A binder for this site, on a transcriptional regulator from Paenibacillus, has to deal with oil and charge together. The target's helices present phenylalanines, leucines and methionines interspersed with arginines and glutamates. Covering the greasy side chains is generally favorable, but cutting a charge off from water without giving it a partner is costly.

The target sequence is: MDRIKDLQTRRLMEILRRFGRADWRNFETGGLKPSEIRILFAVQSGCAEQPEGVTVSEISSFLQISSPTVTPLIKSLEAQGLVHRYNDQEDRRVVRVRLTEEGSRFTKKARESRLRRFQELKDFLGEERSKEFIDTLEMVYQFMERKHVKPEKE

The starting design, a 64-residue minibinder with three helices, is: SVEKLFELLSALLIAATVFDALEKNEEEGKRKLEEVGDKLPFWFKDAKEAQKTREVIYNYFFGN

Folding the sequences together gives this model.
């Protein structure tokens, strides 16, 4: 911070820091831990592609976390009535996981709640400002998507 | 659309959170990305896109 003398750059960094510290991420989780949320939505996404459910191995591969880490989270979600485990009919050593009705309602409601809050922000900004903001955010995302740009060493 | 705003703003805010944590050290930045990144699926209609976004942020701050 001390080494950045440009006023506009300092303001940008300070605004981003304020957002990074703000509790904007506080939303209704239904009592789930962040790791349980990540697993639950991975199951939801997998079930959209495979109606019979997803395996622990598929979840592990998708999220790049170990199966021993995934298994207790699945057990916790099942105890909460949000997913159901069962043995694959063709290979009974394989355990598949799918959403229950309650799990499906939970994921849908949670997403709708977040979208509603952002609709309020969009309405506050108005159509023109919202479009410009979205376009700018997209540019920022594309900048981040490229590898970190360094001063030349050529 | 509202969904696009939701996804893009969420990605930026998570990146800002990681940026703030990096003032302490690299390990704290990585820990923070794990913590807040787990919540990304709430903001994306597809968990695959949420995972991809998490990887973009990781690579920007910590990648090769």
């Amino acid at each position: 911070m001390d080494r950045i003398k440009d006023l506009q750059t300092r303001r940008l960094m300070e605004i981003l820091r304020r957002f990074g510290r703000a509790d904007w991420r506080n939303f209704e989780t239904g009592g789930l831990k962040p790791s349980e949320i990540r697993i639950l939505f991975a199951v939801q996404s997998g079930c959209a592609e495979q109606p019979e459910g997803v395996t622990v191995s598929e979840i592990s591969s998708f999220l790049q976390i170990s199966s021993p880490t995934v298994t207790p989270l699945i057990k916790s979600l099942e105890a909460q009535g949000l997913v159901h485990r069962y043995n694959d009919q063709e290979d009974r050593r394989v355990v598949r996981v799918r959403l229950t009705e309650e799990g499906s309602r939970f994921t849908k409601k949670a997403r709708e709640s977040r979208l509603r809050r952002f609709q309020e922000l969009k309405d506050f900004l108005g159509e023109e400002r919202s479009k410009e903001f979205i376009d700018t955010l997209e540019m920022v995302y594309q900048f981040m998507e490229r590898k970190h740009v360094k001063p030349e060493k050529e | 659309s509202v969904e696009k705003l939701f996804e893009l703003l969420s990605a930026l805010l998570i990146a800002a959170t990681v940026f703030d944590a990096l003032e302490k050290n690299e390990e704290e930045g990585k820990r923070k990305l794990e913590e807040v990144g787990d919540k990304l699926p709430f903001w994306f209609k597809d968990a695959k896109e949420a995972q991809k976004t998490r990887e973009v942020i990781y690579n920007y701050f910590f990648g090769n």

All structures here are computed, and every verdict on binding is a prediction from a modelled interface, with nothing measured. Each variant is built on the best design so far, the baseline, and compared with it. Substitutions always refer to the binder.

What does S10W/A16F do to the starting design? In the binder's first helix, Ser10 grazes target Trp24 and Phe118, while Ala16 rests against target Leu16. Predicted affinity falls sharply, and the variant cannot be placed reliably on the target. Two large rings may need more room than this face of the helix has, though neither substitution can be blamed alone.

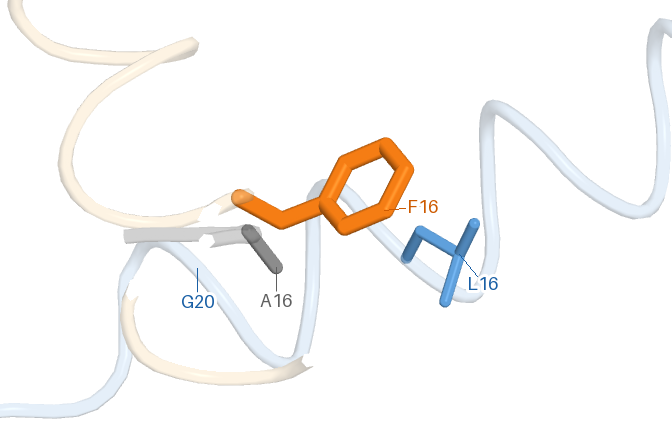
A16F beside target Leu16 and Gly20, with the old side chain in gray, the new one in orange and target residues in blue. Dashes in these pictures mark polar contacts in a single prediction; the text counts only contacts that most of the models share.

How does V2E fare? Val2, at the start of the first helix, lies against target Phe118, Gln119 and Lys122. Predicted binding is essentially unchanged, and the baseline stays. The glutamate only brushes Gln119 and Lys122, which suggests that the valine's packing contributes little.

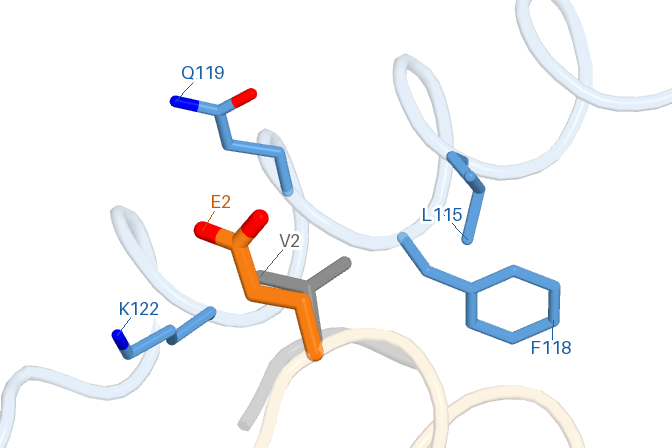
V2E with target Leu115, Phe118, Gln119 and Lys122.

What about K39Y, in the second helix? The binder's Lys39 touches target Phe27. Predicted affinity increases, and this variant becomes the baseline. Tyr39 keeps that contact and adds target Arg25, Pro34 and Ile37. Nearby, binder Glu35 gains a salt bridge to Arg25, and binder Pro41 meets target Arg38. A broad, rigid ring probably covers this junction of loop and helix better than a flexible lysine can.

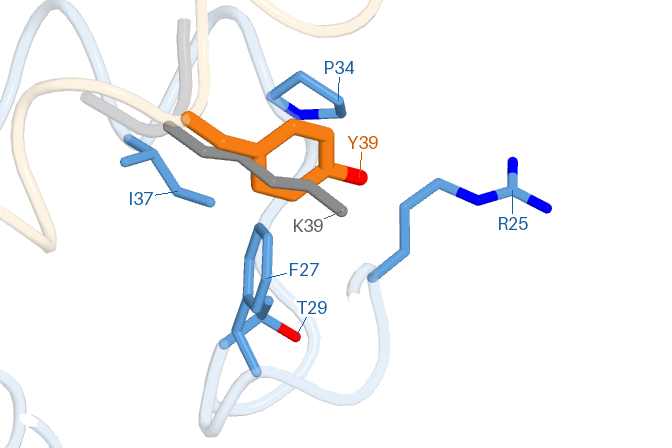
K39Y with target Arg25, Phe27, Thr29, Pro34 and Ile37.

What happens with F42E, a turn further along? Phe42 sits among target Phe27, Thr29, Ile37, Phe41, Phe106 and Ala110. Predicted binding is greatly reduced. Glu42 still reaches Ile37 and Phe41 and forms a salt bridge with target Arg114, but binder Tyr39 loses its contact with Phe27. The ion pair apparently cannot repay the cost of putting a carboxylate in such oily surroundings.

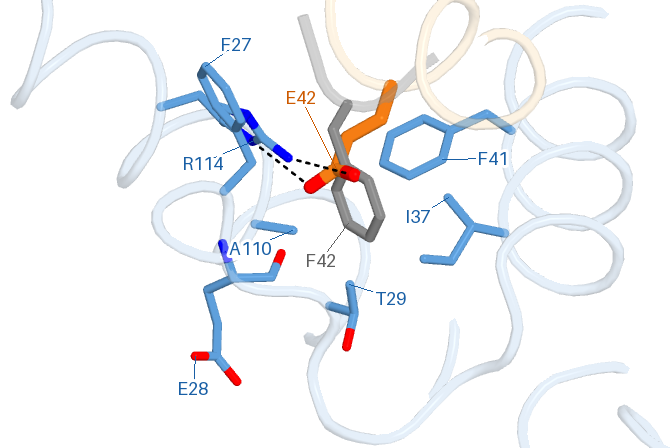
F42E with target Phe27, Glu28, Thr29, Ile37, Phe41, Ala110 and Arg114.

How does the design respond to D46Q/Q51D? Asp46, in a binder loop, makes only glancing contact with target Ser45, and Gln51 in the third helix hydrogen-bonds to target Arg38. Predicted affinity decreases steeply, and no trustworthy bound arrangement emerges. Aspartate might seem a natural partner for arginine, but it may be too short to preserve the glutamine's bond. The loop substitution could equally be responsible.

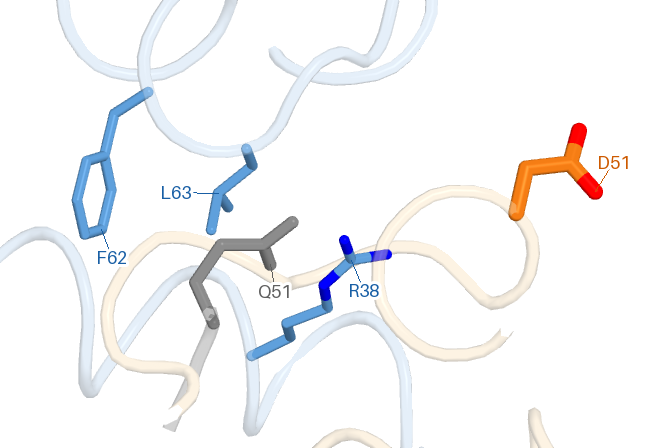
Q51D, laid onto the earlier design's pose, with target Arg38, Phe62 and Leu63.

Does swapping isomers with L13I matter? Leu13, in the first helix, contacts target Phe19 and Trp24. Predicted affinity holds about level, so leucine stays. Ile13 retains only Phe19, and binder Pro41 parts from target Arg38, losses that the interface seems able to absorb.

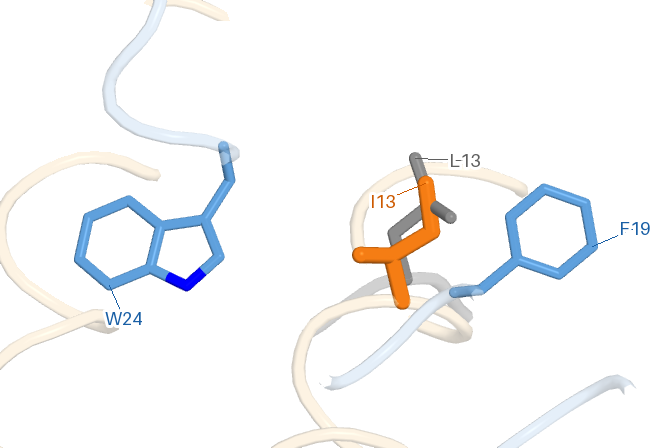
L13I with target Phe19 and Trp24.

What does F42S do? The binder's Phe42 again starts in the largely hydrophobic patch around target Phe27, Ile37 and Phe41. Predicted binding is about unchanged, and the baseline keeps phenylalanine. Ser42 touches only Phe41, so a long contact list need not make a residue essential. The trouble with glutamate here probably comes from its charge more than from losing the ring.

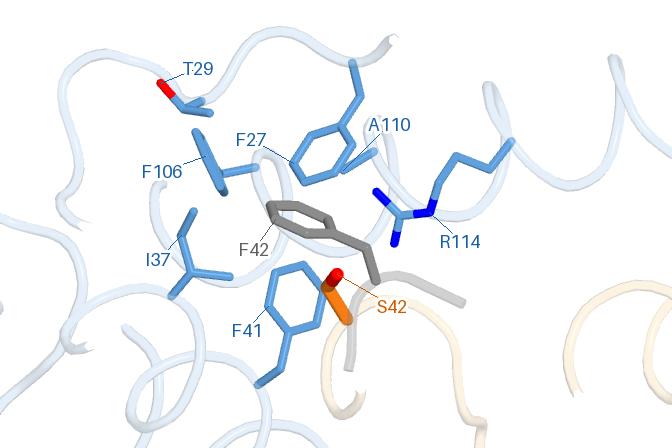
F42S with target Phe27, Thr29, Ile37, Phe41, Phe106, Ala110 and Arg114.

Where does D20E/R54T lead? Asp20 in the first helix forms a salt bridge with target Arg21, while Arg54 in the third lies near the like-charged target Arg38. Predicted affinity falls. Glu20 leans on target Gly20 and Arg21 without the bridge, and Thr54 has no lasting partner. Binder Ala11 gains target Tyr141, but binder Asp38 loses target Pro34 and binder Gln51 loses its bond to Arg38. The lost polar links may outweigh any relief from repulsion, though the substitutions cannot be judged separately.

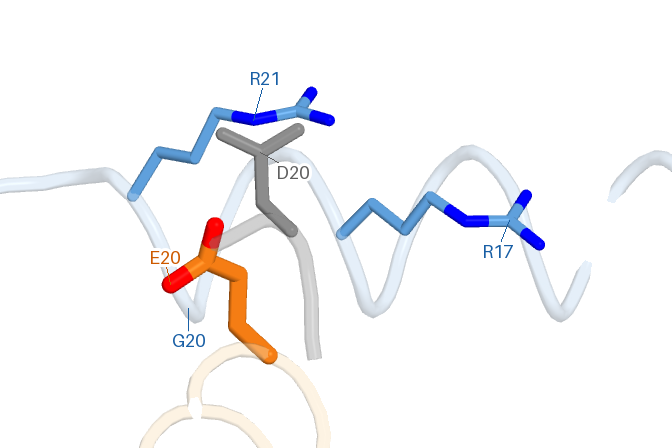
D20E with target Arg17, Gly20 and Arg21.

What comes of F6S? Phe6, in the first helix, presses against target Arg114, Leu115 and Phe118. Predicted binding is improved, and F6S joins K39Y in the baseline. In this model Ser6 contacts only Phe118, so the contacts do not explain the gain. One possibility is that the ring crowds the target helix.

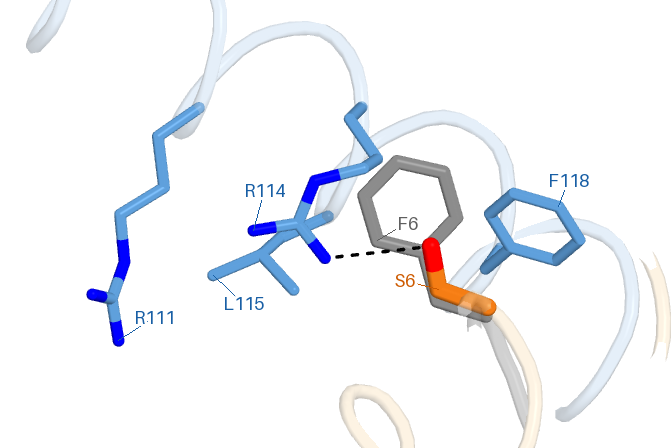
F6S with target Arg111, Arg114, Leu115 and Phe118.

How does V2F/F42K compare? Val2 now touches target Leu115, Phe118 and Gln119, while Phe42 occupies its hydrophobic patch and makes a backbone hydrogen bond to target Arg114. There is a large decrease in predicted affinity, with no dependable model of the complex. This fits the idea that position 42 tolerates charge poorly, although the added bulk at position 2 may contribute.

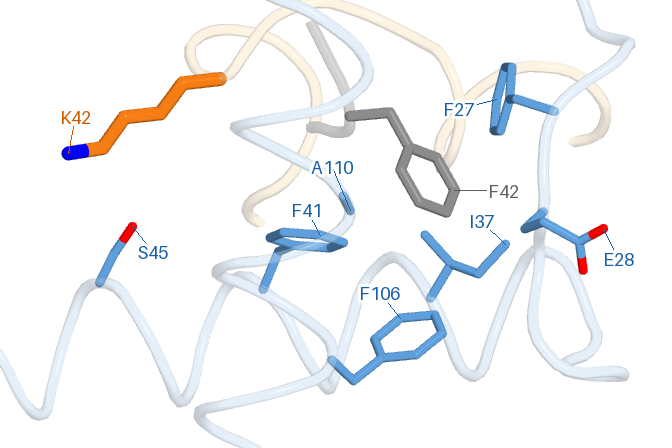
F42K, laid onto the earlier design's pose, with target Phe27, Glu28, Ile37, Phe41, Ser45, Phe106 and Ala110.

What if D38N removes a charge from the second helix? Binder Asp38 contacts target Pro34 and forms a salt bridge with target Arg38. Predicted affinity hardly moves, and the substitution is not kept. Asn38 loses the bridge but touches both residues and target Ser35. Binder Ala47 also gains target Phe41, and binder Glu55 hydrogen-bonds to target Gln64, perhaps making up the difference.

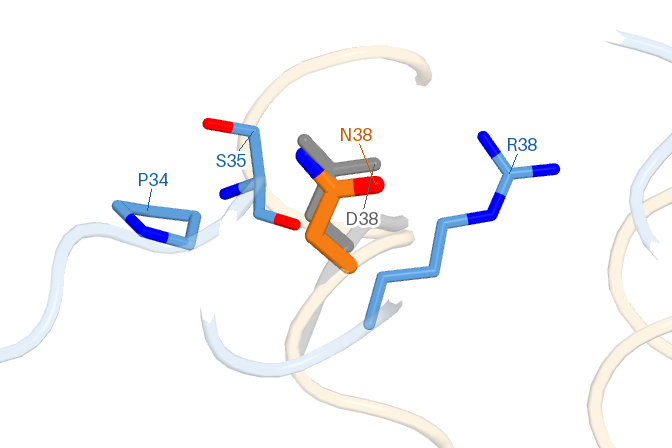
D38N with target Pro34, Ser35 and Arg38.

What is the effect of A16R? The small Ala16 sits against target Leu16. Predicted affinity decreases greatly. Arg16 contacts target Met13 instead, while binder Phe19 loses Met13 and binder Asn59 loses target His148. Together with the earlier variant containing A16F, this suggests that the helices approach too closely here for a large side chain.

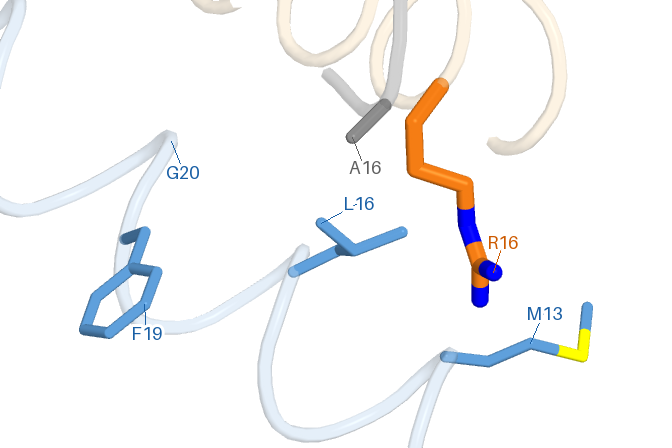
A16R with target Met13, Leu16, Phe19 and Gly20.

How does the charge reversal R54D play out? Binder Arg54 lies against target Arg38, positive beside positive. Predicted binding is sharply reduced, and the binder's placement becomes uncertain. Simple charge matching does not explain this. Arginines can stack their flat ends together, and both variants that replace Arg54 lose ground, so its packing may matter more than the repulsion.

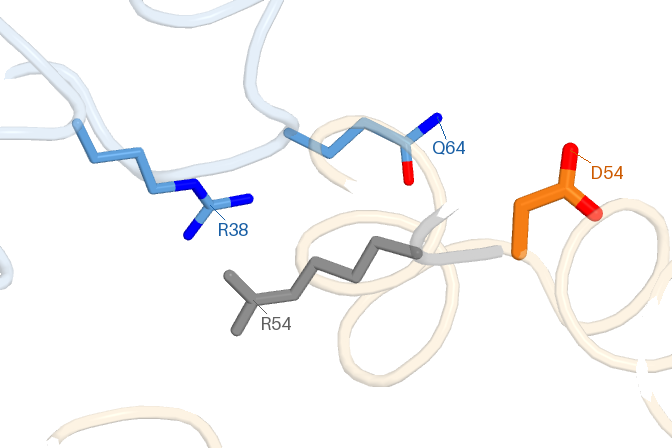
R54D, laid onto the earlier design's pose, with target Arg38 and Gln64.

What follows from Y39A? Tyr39 spans target Arg25, Phe27, Pro34 and Ile37. Predicted affinity decreases. Ala39 makes no persistent contact, and although binder Leu9 gains target Phe133, binder Phe42, Trp43 and Ala47 lose their links to target Ile37, Phe118 and Ser45, respectively. The tyrosine seems both to supply packing and to help seat its neighbors.

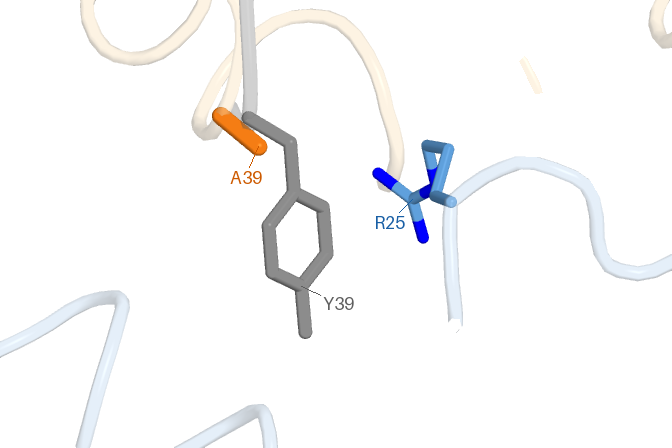
Y39A with target Arg25, the old binder laid onto the new pose.

Does F44L make a difference? Phe44 lies in the loop after the second helix and has no regular partner on the target. Predicted binding is reduced. Leu44 just skims target Arg114. The first helix picks up contacts, but binder Asp38 loses its packing against target Arg38, and binder Ala47 its backbone bond to target Ser45. The phenylalanine may act indirectly by shaping the loop.

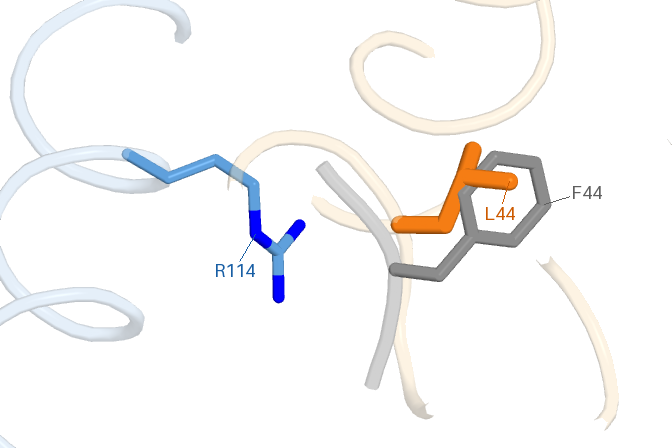
F44L with target Arg114.

What does the pair V2E/A47S bring? Val2 meets target Leu115, Phe118 and Gln119, while Ala47 in the third helix touches target Phe62 and has a backbone bond to target Ser45. Predicted binding is roughly unchanged, and the baseline stands. Ser47 preserves both interactions, Glu2 forms a salt bridge with target Lys122, and binder Leu5 gains target Leu121 and Lys122. A salt bridge at a helix tip may be worth little when water competes for both charges.

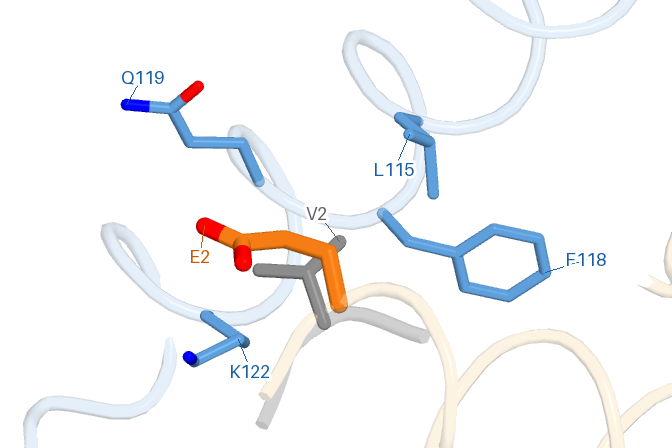
V2E with target Leu115, Phe118, Gln119 and Lys122.

And L9F/W43F? Leu9 in the first helix touches target Phe118, and Trp43 in the second contacts target Trp24, Arg114 and Phe118. Predicted affinity rises, and both substitutions enter the baseline. Phe9 reaches target Phe19, Phe118, Phe133 and Leu137, while Phe43 keeps the tryptophan's partners and adds target Phe27. Binder Glu55 gains a hydrogen bond to target Gln64, and binder Asp20 loses a salt bridge to target Arg17. The rings likely fit the target's aromatic cluster better, though their separate shares are unknown.

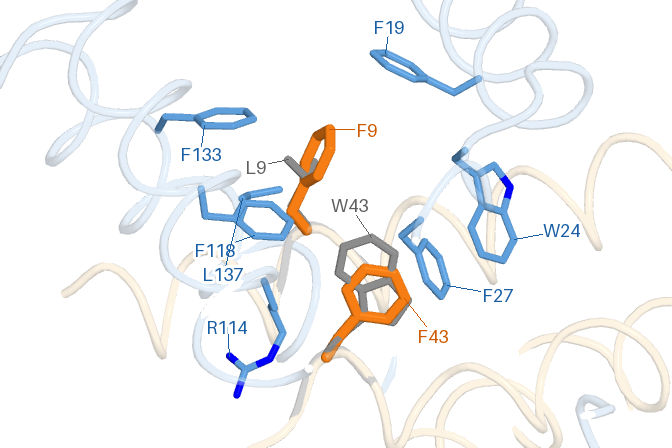
L9F/W43F with target Phe19, Trp24, Phe27, Arg114, Phe118, Phe133 and Leu137.

What does G63K change? Gly63, in the binder's tail, has no stable contact with the target. Predicted affinity stays about where it is, and glycine remains. Lys63 only grazes target His148, probably too peripheral an encounter to matter.

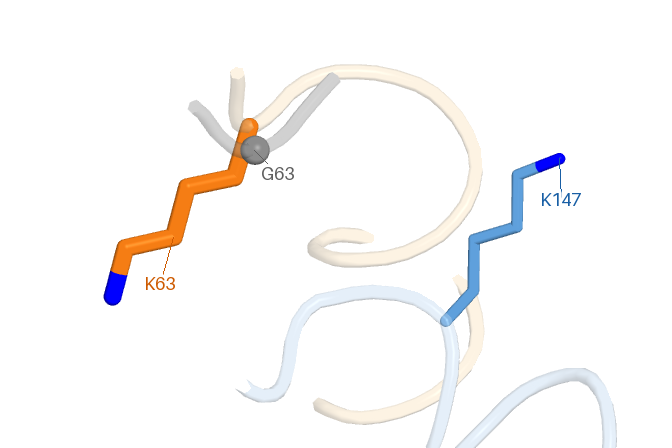
G63K with target Lys147.

The best design overall carries F6S/L9F/K39Y/W43F. Its interface is modelled with confidence, and its predicted binding is greatly improved over the start.

Its sequence is: SVEKLSELFSALLIAATVFDALEKNEEEGKRKLEEVGDYLPFFFKDAKEAQKTREVIYNYFFGN

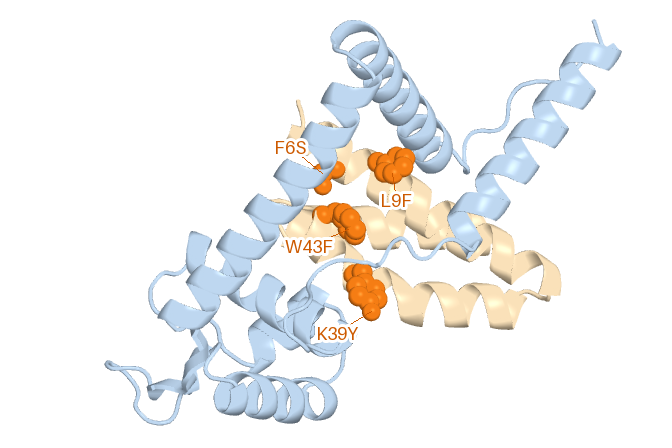
The whole final complex, with the target in pale blue, the binder in pale orange and side chains that differ from the start as orange spheres.

Against this target, the predictions favor aromatic rings in particular places. Tyrosine at binder position 39 covers the surface around target Arg25, Phe27, Pro34 and Ile37. Phenylalanines at 9 and 43, tested only together, fit the cluster around target Phe19, Trp24, Phe118 and Phe133. Small side chains are preferred at 16, where alanine meets target Leu16, and at 6, where serine hydrogen-bonds to target Arg114 in the final model. Binder Leu8, Val56 and Tyr60 add packing along the target helix bearing Tyr141 and Met144, though no variant tests them.

The predictions also favor keeping binder Phe44 and Arg54, despite the former's lack of contacts and the latter's like-charged neighbor. Paired substitutions give weaker support for keeping binder Asp20 and Gln51 opposite target Arg21 and Arg38. Binder positions 2, 13, 38, 47 and 63 each accept at least one alternative with little predicted effect. The things to avoid are bulk at 16, an acid at 54, trimming 39 to alanine, and charge at 42, where either phenylalanine or a small neutral serine is expected to serve.